# Designing a minibinder against molybdopterin synthase

The target is a bacterial molybdopterin synthase catalytic subunit.

Target sequence: MGFFHSLLDVETLRARLEHDGAGGIAIFEGRVRNTHLGHPVLFLEYEAYQPLAQREMEGILREIRQSHGILRAIWAHRLGRVEKGEVAVWVGVAAVHRAEAFAACMETIRAIKHRLPIWKKEHYADRDSRWIACSEESDGKGCGSTGTRA

Starting binder sequence: MSSREEIVELARRQIRIIERYARRLGSEPLAEVARDFREAIEQLTDDPREVFERFLEQLADAVESLSIEERPALLNEQFMLFLALRRKLEQ

Predicted starting complex, target first:
């Protein structure tokens, strides 16, 4: 699907996964939480190097759709300001069986976080914030500086 | 510094980074992007937003030939300048 500056239409995204052959559908919603590492989050901002990120994502989806048992794979990501509780990233996979659906959904999310030139800024009530490449946060044990000041 | 002066200075910083990579890597596509962007930021006839959009498309094309290591390095060095310039142009 692509990048959006407005709220994701998750009902339309889900409807696009309908396939008569699908025995399994896996959906991931990355949502903005109200805290990160114990600090209250006000909102997130996302930015992307869109021409390159779009091309990379199209390649990722081609790879996923060519996997055995995959019937549909779609994706959407927010850009700009994303409020608490909103969906920032949505990934859906429809597959013949549930195992393929879960595996492909997990791989799609991993590829997005590791390969796409997307940056985020977490805006906190009680500390400074800075732009961080999403690829630098991919392992949860990255640099350990997610709370550093801007 | 005026808004126009700030836009030009941000663009010049982006150009210098691209030139450094073009020289180190021997990349004519990157060198061409730098030359085109420099020429465009000095002209008064084009909309600066259109100039910046053309620059982004050209850079995206030029970085496709870079290695898996060099592409993210270049783009990460560019990111803060890209964001600052885009926000100035949207005001």
């Amino acid at each position: 699907m692509g990048f959006f500056h407005s709220l994701l239409d998750v009902e339309t995204l889900r409807a696009r996964l309908e396939h008569d052959g699908a025995g399994g559908i896996a959906i991931f919603e990355g949502r903005v939480r109200n805290t990160h590492l114990g600090h209250p989050v006000l909102f997130l901002e996302y930015e992307a190097y869109q021409p390159l990120a779009q091309r990379e994502m199209e390649g990722i989806l081609r790879e996923i759709r060519q996997s055995h048992g995959i019937l549909r794979a779609i994706w959407a990501h927010r850009l700009g300001r994303v409020e608490k509780g909103e969906v920032a990233v949505w990934v859906g996979v429809a597959a013949v069986h549930r195992a393929e659906a879960f595996a492909a959904c997990m791989e799609t999310i991993r590829a997005i976080k590791h390969r796409l030139p997307i940056w985020k800024k977490e805006h906190y009530a009680d500390r400074d914030s800075r732009w961080i490449a999403c690829s630098e946060e991919s392992d949860g044990k990255g640099c350990g500086s997610t709370g550093t000041r801007a | 510094m005026s808004s126009r002066e700030e836009i030009v200075e941000l663009a010049r910083r982006q150009i210098r980074i691209i030139e450094r990579y073009a020289r180190r890597l021997g990349s004519e596509p990157l060198a061409e992007v730098a030359r085109d962007f420099r020429e465009a930021i000095e002209q008064l006839t084009d909309d600066p937003r259109e100039v910046f959009e053309r620059f982004l498309e050209q850079l995206a094309d030029a970085v496709e030939s870079l290695s898996i290591e060099e592409r993210p390095a270049l783009l990460n060095e560019q990111f803060m300048l890209f964001l600052a310039l885009r926000r100035k142009l949207e005001q």

Every structure and binding change here is a computational prediction rather than an experimental observation.

## Binder helices 3 and 4

Q: Binder E57 rests against target P51, L59 has no steady contact, and F79 lies on target E47, W119 and W131. Does combining E to M at position 57, L to M at 59 and F to Y at 79 favour or disfavour binding?

A: It disfavours predicted binding. The binder cannot be placed reliably on the target, so no contacts explain the decline, and no single substitution takes the blame. The parent sequence, our best design so far, remains the starting one.

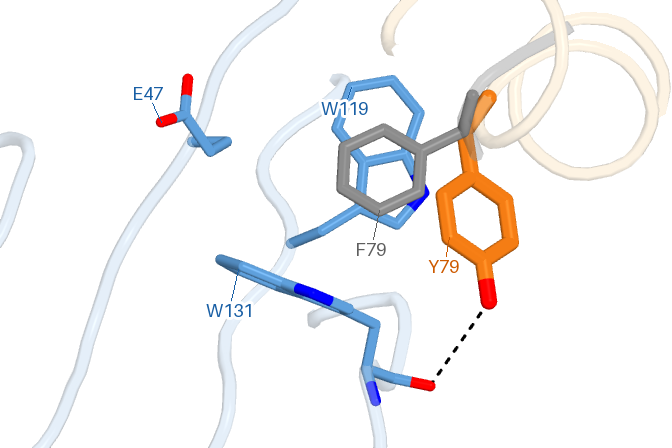
F to Y at position 79 beside target E47, W119 and W131, with the old side chain gray, the new one orange and target residues blue. Each close-up shows one of several predicted models, with close polar atoms joined by dashes; the text goes by what most predictions agree on, which may be fewer bonds.

Q: Binder L83, on helix 4, touches target E47 and W131. Would we regret ordering L to V at position 83?

A: Not really; predicted binding is about the same. The shorter valine keeps target E47 but loses W131, suggesting that this particular contact is dispensable here. We keep leucine.

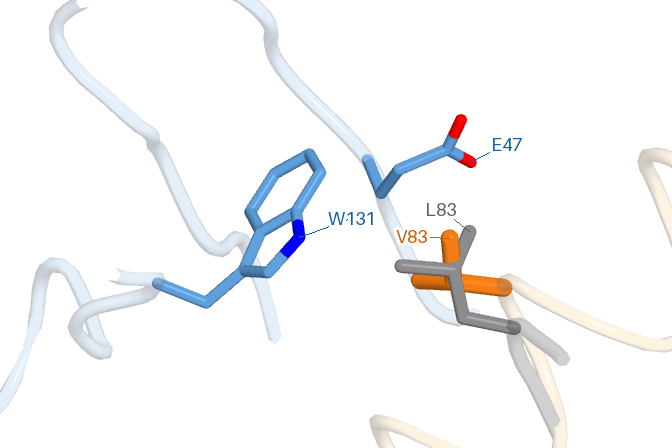
L to V at position 83, with target E47 and W131.

Q: Binder P72, early in helix 4, has no steady target contact. Does P to K at position 72 make the binder stickier?

A: Yes, it is predicted to be far stickier. Lysine hydrogen-bonds to the backbone of target H114. Hydrogen bonds also appear from the binder's L56 backbone to target Y49, and from binder N76 to target E136. Lysine probably helps by supplying a long-reaching donor, and removing proline may also steady the helix. K72 joins the parent sequence.

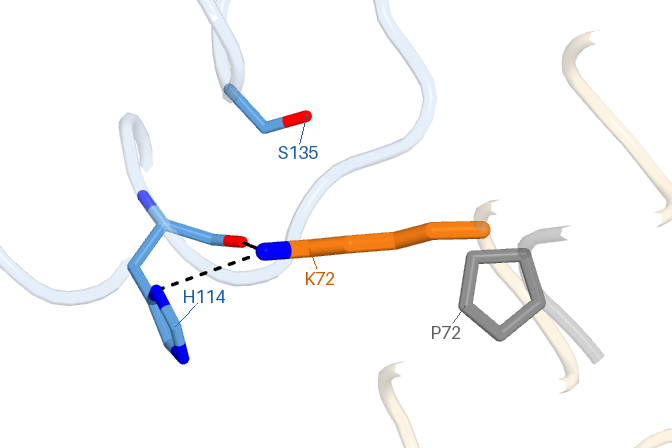
P to K at position 72, with target H114 and S135.

Q: Binder E28 and Q43, on helix 2, lack steady target contacts, while F82, on helix 4, grazes target A48. Should we worry about combining E to P at position 28, Q to N at 43 and F to K at 82?

A: No, binding is predicted to improve. P28 and N43 remain uninvolved, K82 brushes target Y49, and the binder's A60 backbone gains a hydrogen bond to that tyrosine. Lysine may suit a loosely packed site better than a greasy ring, but we cannot separate the three effects. All three are carried forward.

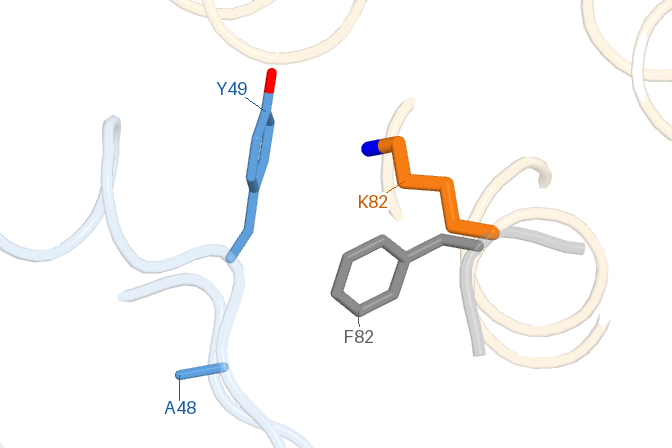
F to K at position 82, with target A48 and Y49.

Q: Binder V63 and R71 touch target L52, R71 also forms a salt bridge with target E56, and K72 bonds to the target's H114 backbone. Assume V to P at position 63, R to M at 71 and K to R at 72. Is binding predicted to drop?

A: Yes, steeply, and no reliable bound arrangement emerges. Proline may disrupt helix 3, and methionine cannot form a salt bridge, though neither explanation is tested alone. The parent sequence stands.

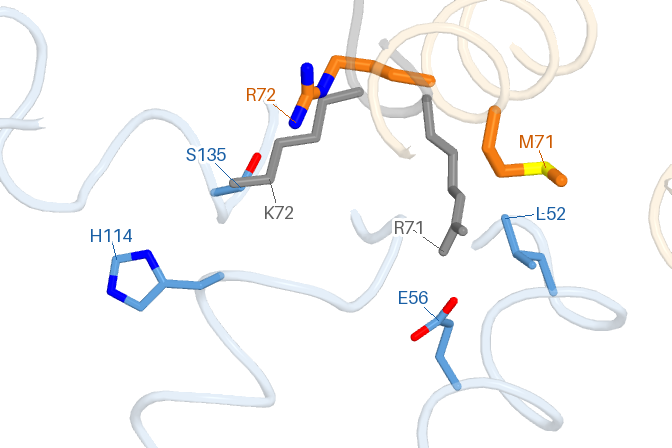
K to R at position 72 and R to M at 71, overlaid on the earlier design's pose, with target L52, E56, H114 and S135.

## Helix 4, from position 69 to 80

Q: Binder L75 nestles against target Y49 and W119. If we introduce L to Y at position 75, should we expect improvement?

A: No, expect a decline. Tyrosine touches target L52, E56, P117 and W119, and hydrogen-bonds to E56. Helix 3 gains some packing, but binder L56 loses its backbone bond to target Y49, and binder E57 loses target P51 and a salt bridge with R55. The larger ring seems to shift the fit at a net cost, so leucine stays.

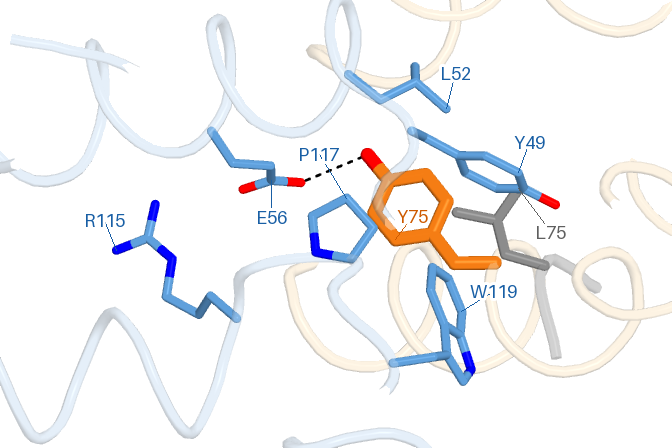
L to Y at position 75, with target Y49, L52, E56, R115, P117 and W119.

Q: Binder E69 makes no lasting target contact. Does E to Y at position 69 favour or disfavour binding?

A: It disfavours modelled binding. Tyrosine finds no steady partner either. Binder K72 gains target S135, but N76 loses its bond to target E136 and L83 loses target E47. The effect may be indirect, as contacts at position 69 do not explain it. We keep glutamate.

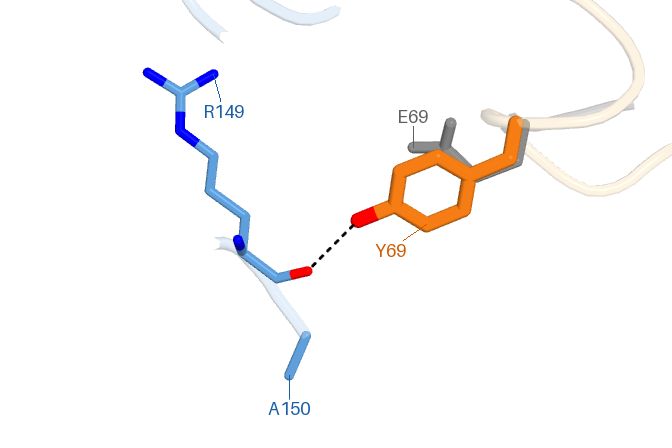
E to Y at position 69, with target R149 and A150.

Q: Binder Q78 also lacks a steady partner. Does Q to M at position 78 make the binder stickier?

A: Yes, stickier in the prediction. M78 lies against target Y49 and makes a backbone hydrogen bond to it. Binder Q14 also bonds to that tyrosine, and L56 gains target P51 and L52. In exchange, target Y49 loses binder L59 and the L56 backbone bond, and target R55 loses its bridge to binder E57. Flexible, nonpolar methionine plausibly fits the aromatic ring better than glutamine does. M78 enters the parent sequence.

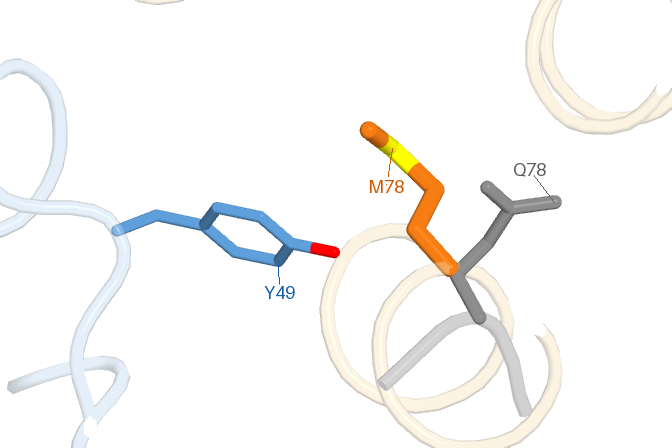
Q to M at position 78, with target Y49.

Q: Binder M80 skims target W119 and W131. Is M to E at position 80 a cause for concern?

A: Yes, predicted binding is far worse. Glutamate sits against target W131, while binder Q14 loses its bond to target Y49 and helix 3 reverts to several earlier contacts. Moving a charge out of water and against a tryptophan is probably costly. Methionine stays.

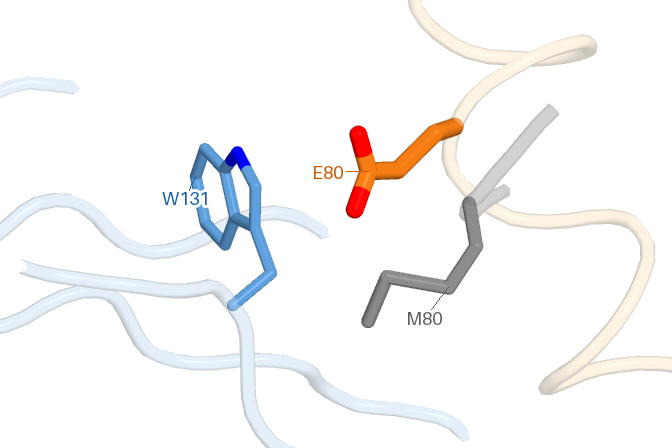
M to E at position 80 beside target W131, with the old binder overlaid on the new pose.

## Around the target's aromatic residues

Q: Binder K72 bonds to target H114 and pairs with D139, F79 covers target E47, W119 and W131, and L83 touches target W131 and T148. Assume K to L at position 72, F to P at 79 and L to M at 83. Is binding predicted to drop?

A: Yes, sharply, with no dependable placement of the binder. Leucine cannot make lysine's polar bonds, and proline removes an aromatic surface and may kink helix 4. Either could contribute, but their shares are unknown. We adopt none of the three.

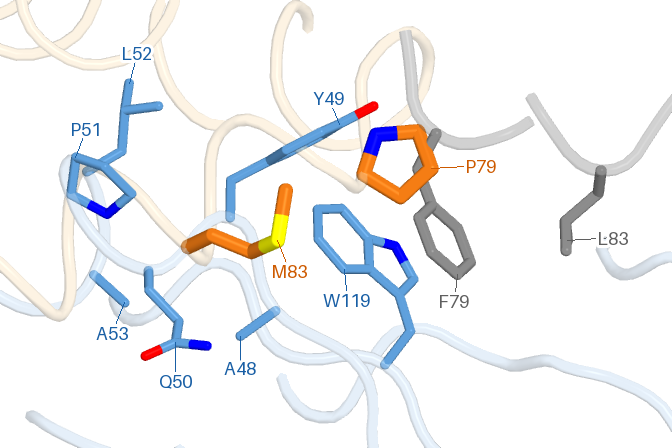
F to P at position 79 and L to M at 83, overlaid on the earlier design's pose, with target residues including Y49, L52 and W119.

Q: Binder Q14, on helix 1, hydrogen-bonds to target Y49. Should we expect improvement from Q to F at position 14?

A: No, expect a large decline. Phenylalanine only grazes target Y49, and binder L83 loses target T148. This site appears to need a polar partner for the tyrosine more than another ring. Glutamine stays.

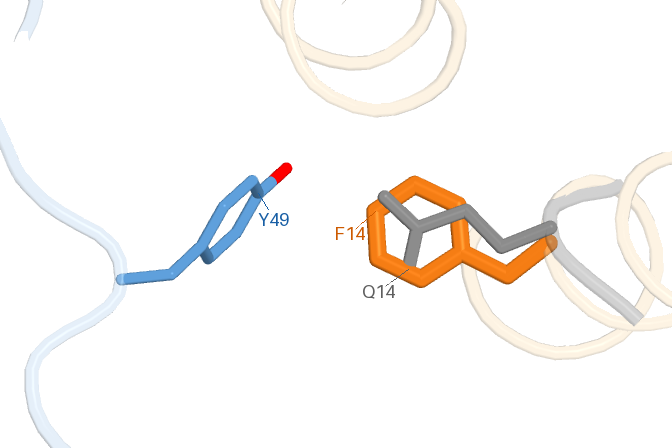
Q to F at position 14, with target Y49.

Q: Binder L59 touches target L52, L75 touches target L52 and P117, and R86 forms a salt bridge with target E47. Do L to M at position 59, L to V at 75 and R to A at 86 together favour or disfavour binding?

A: They strongly disfavour predicted binding. M59 scarcely reaches target Y49, V75 meets target Y49 and W119, and A86 has no steady partner. Despite new packing elsewhere, binder Q14 and M78 lose their hydrogen bonds to target Y49. The missing salt bridge and altered fit may both matter, but neither is isolated. The parent sequence is unchanged.

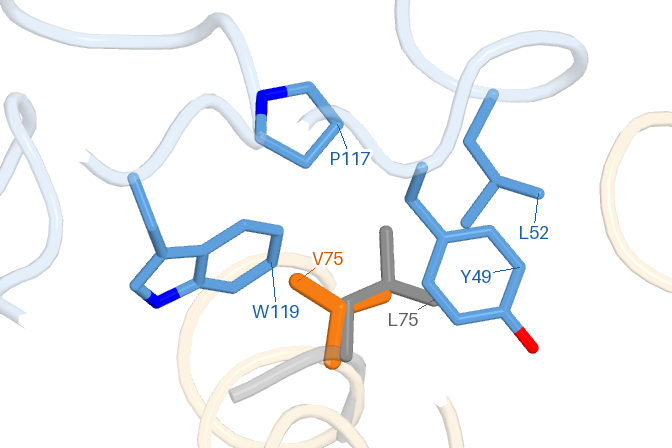
L to V at position 75, with target Y49, L52, P117 and W119.

Q: Binder F79 still covers target E47, W119 and W131. Would we regret ordering F to Y at position 79 alone?

A: Not really; computed binding stays about level. Tyrosine keeps those partners, adds target Y49 and hydrogen-bonds to target E47, while binder M78 loses its backbone bond. The gains and loss may cancel. This hints that the first design suffers from its other substitutions, although its parent sequence differs. We retain phenylalanine.

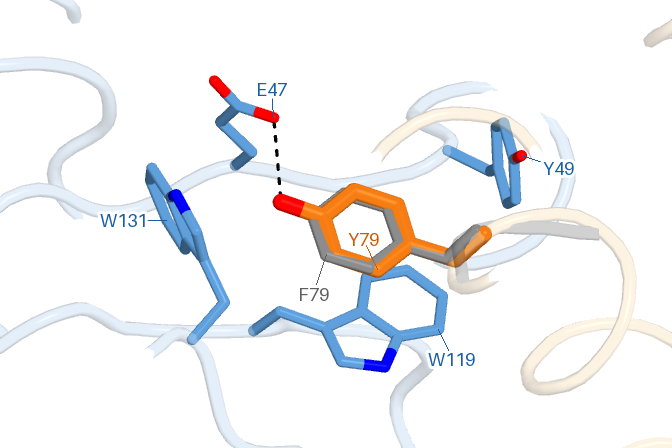
F to Y at position 79, with target E47, Y49, W119 and W131.

## The tip of helix 4 and the middle of helix 3

Q: Binder R87 lightly touches target T148 and R149. Does R to I at position 87 make the binder stickier?

A: No, it is predicted to be much less sticky. Isoleucine has no steady partner, and binder L83 loses target T148. These small contact changes do not explain so large a decline. Arginine stays.

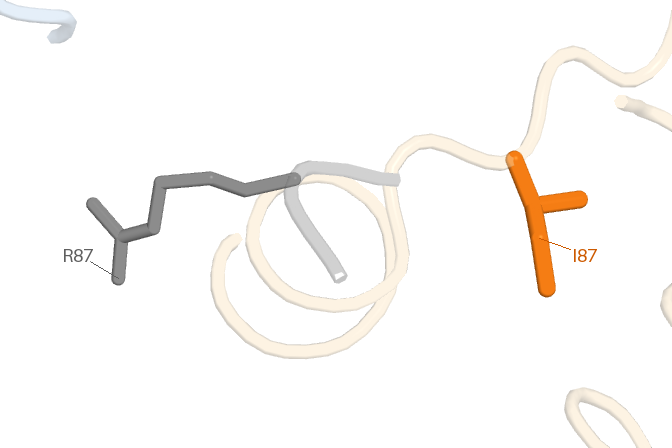
R to I at position 87, with the old binder overlaid on the new pose and no target residue near enough to draw.

Q: Binder A60 sits against target L52 and R55. Should we worry about A to S at position 60?

A: Yes, binding is predicted to worsen. Serine keeps target L52 but loses R55. Binder L75 gains target Y49, while K72 loses its bridge to target D139 and L83 loses target T148. A hydroxyl with no hydrogen bond to the target may suit this spot less well than alanine's methyl group. We keep alanine.

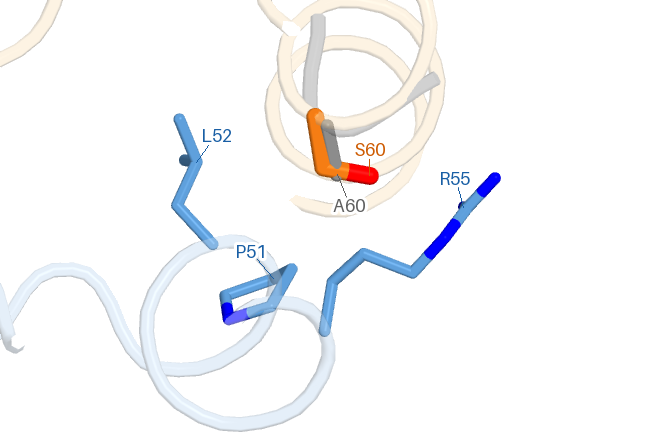
A to S at position 60, with target P51, L52 and R55.

## The interface as a whole

The best design carries P28, N43, K72, M78 and K82. It is predicted to bind far better than the start, with a confidently modelled interface.

Final binder sequence: MSSREEIVELARRQIRIIERYARRLGSPPLAEVARDFREAIENLTDDPREVFERFLEQLADAVESLSIEERKALLNEMFMLKLALRRKLEQ

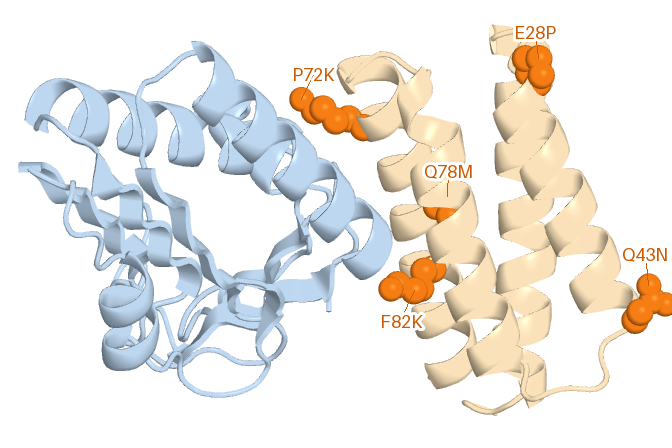
The final complex, with the target pale blue, the binder pale orange and side chains that differ from the start as orange spheres.

The predictions favour a nonpolar centre, with binder L56, L59, A60, L75 and M78 covering target Y49, P51, L52 and P117. An aromatic ring at binder position 79, phenylalanine or tyrosine, meets target W119 and W131. Polar partners complete the fit: binder Q14 for target Y49, N76 for target W119, and especially K72 for the target's H114 backbone and D139. Charges are complementary, with binder D61 and E64 facing target R55, R71 facing target E56, and K82 and R86 facing target E47.

The predictions argue against aromatic replacements at binder positions 14, 69 and 75, serine at 60, glutamate at 80 and isoleucine at 87. Proline at 63 or 79 also looks risky, though that evidence comes only from combined substitutions.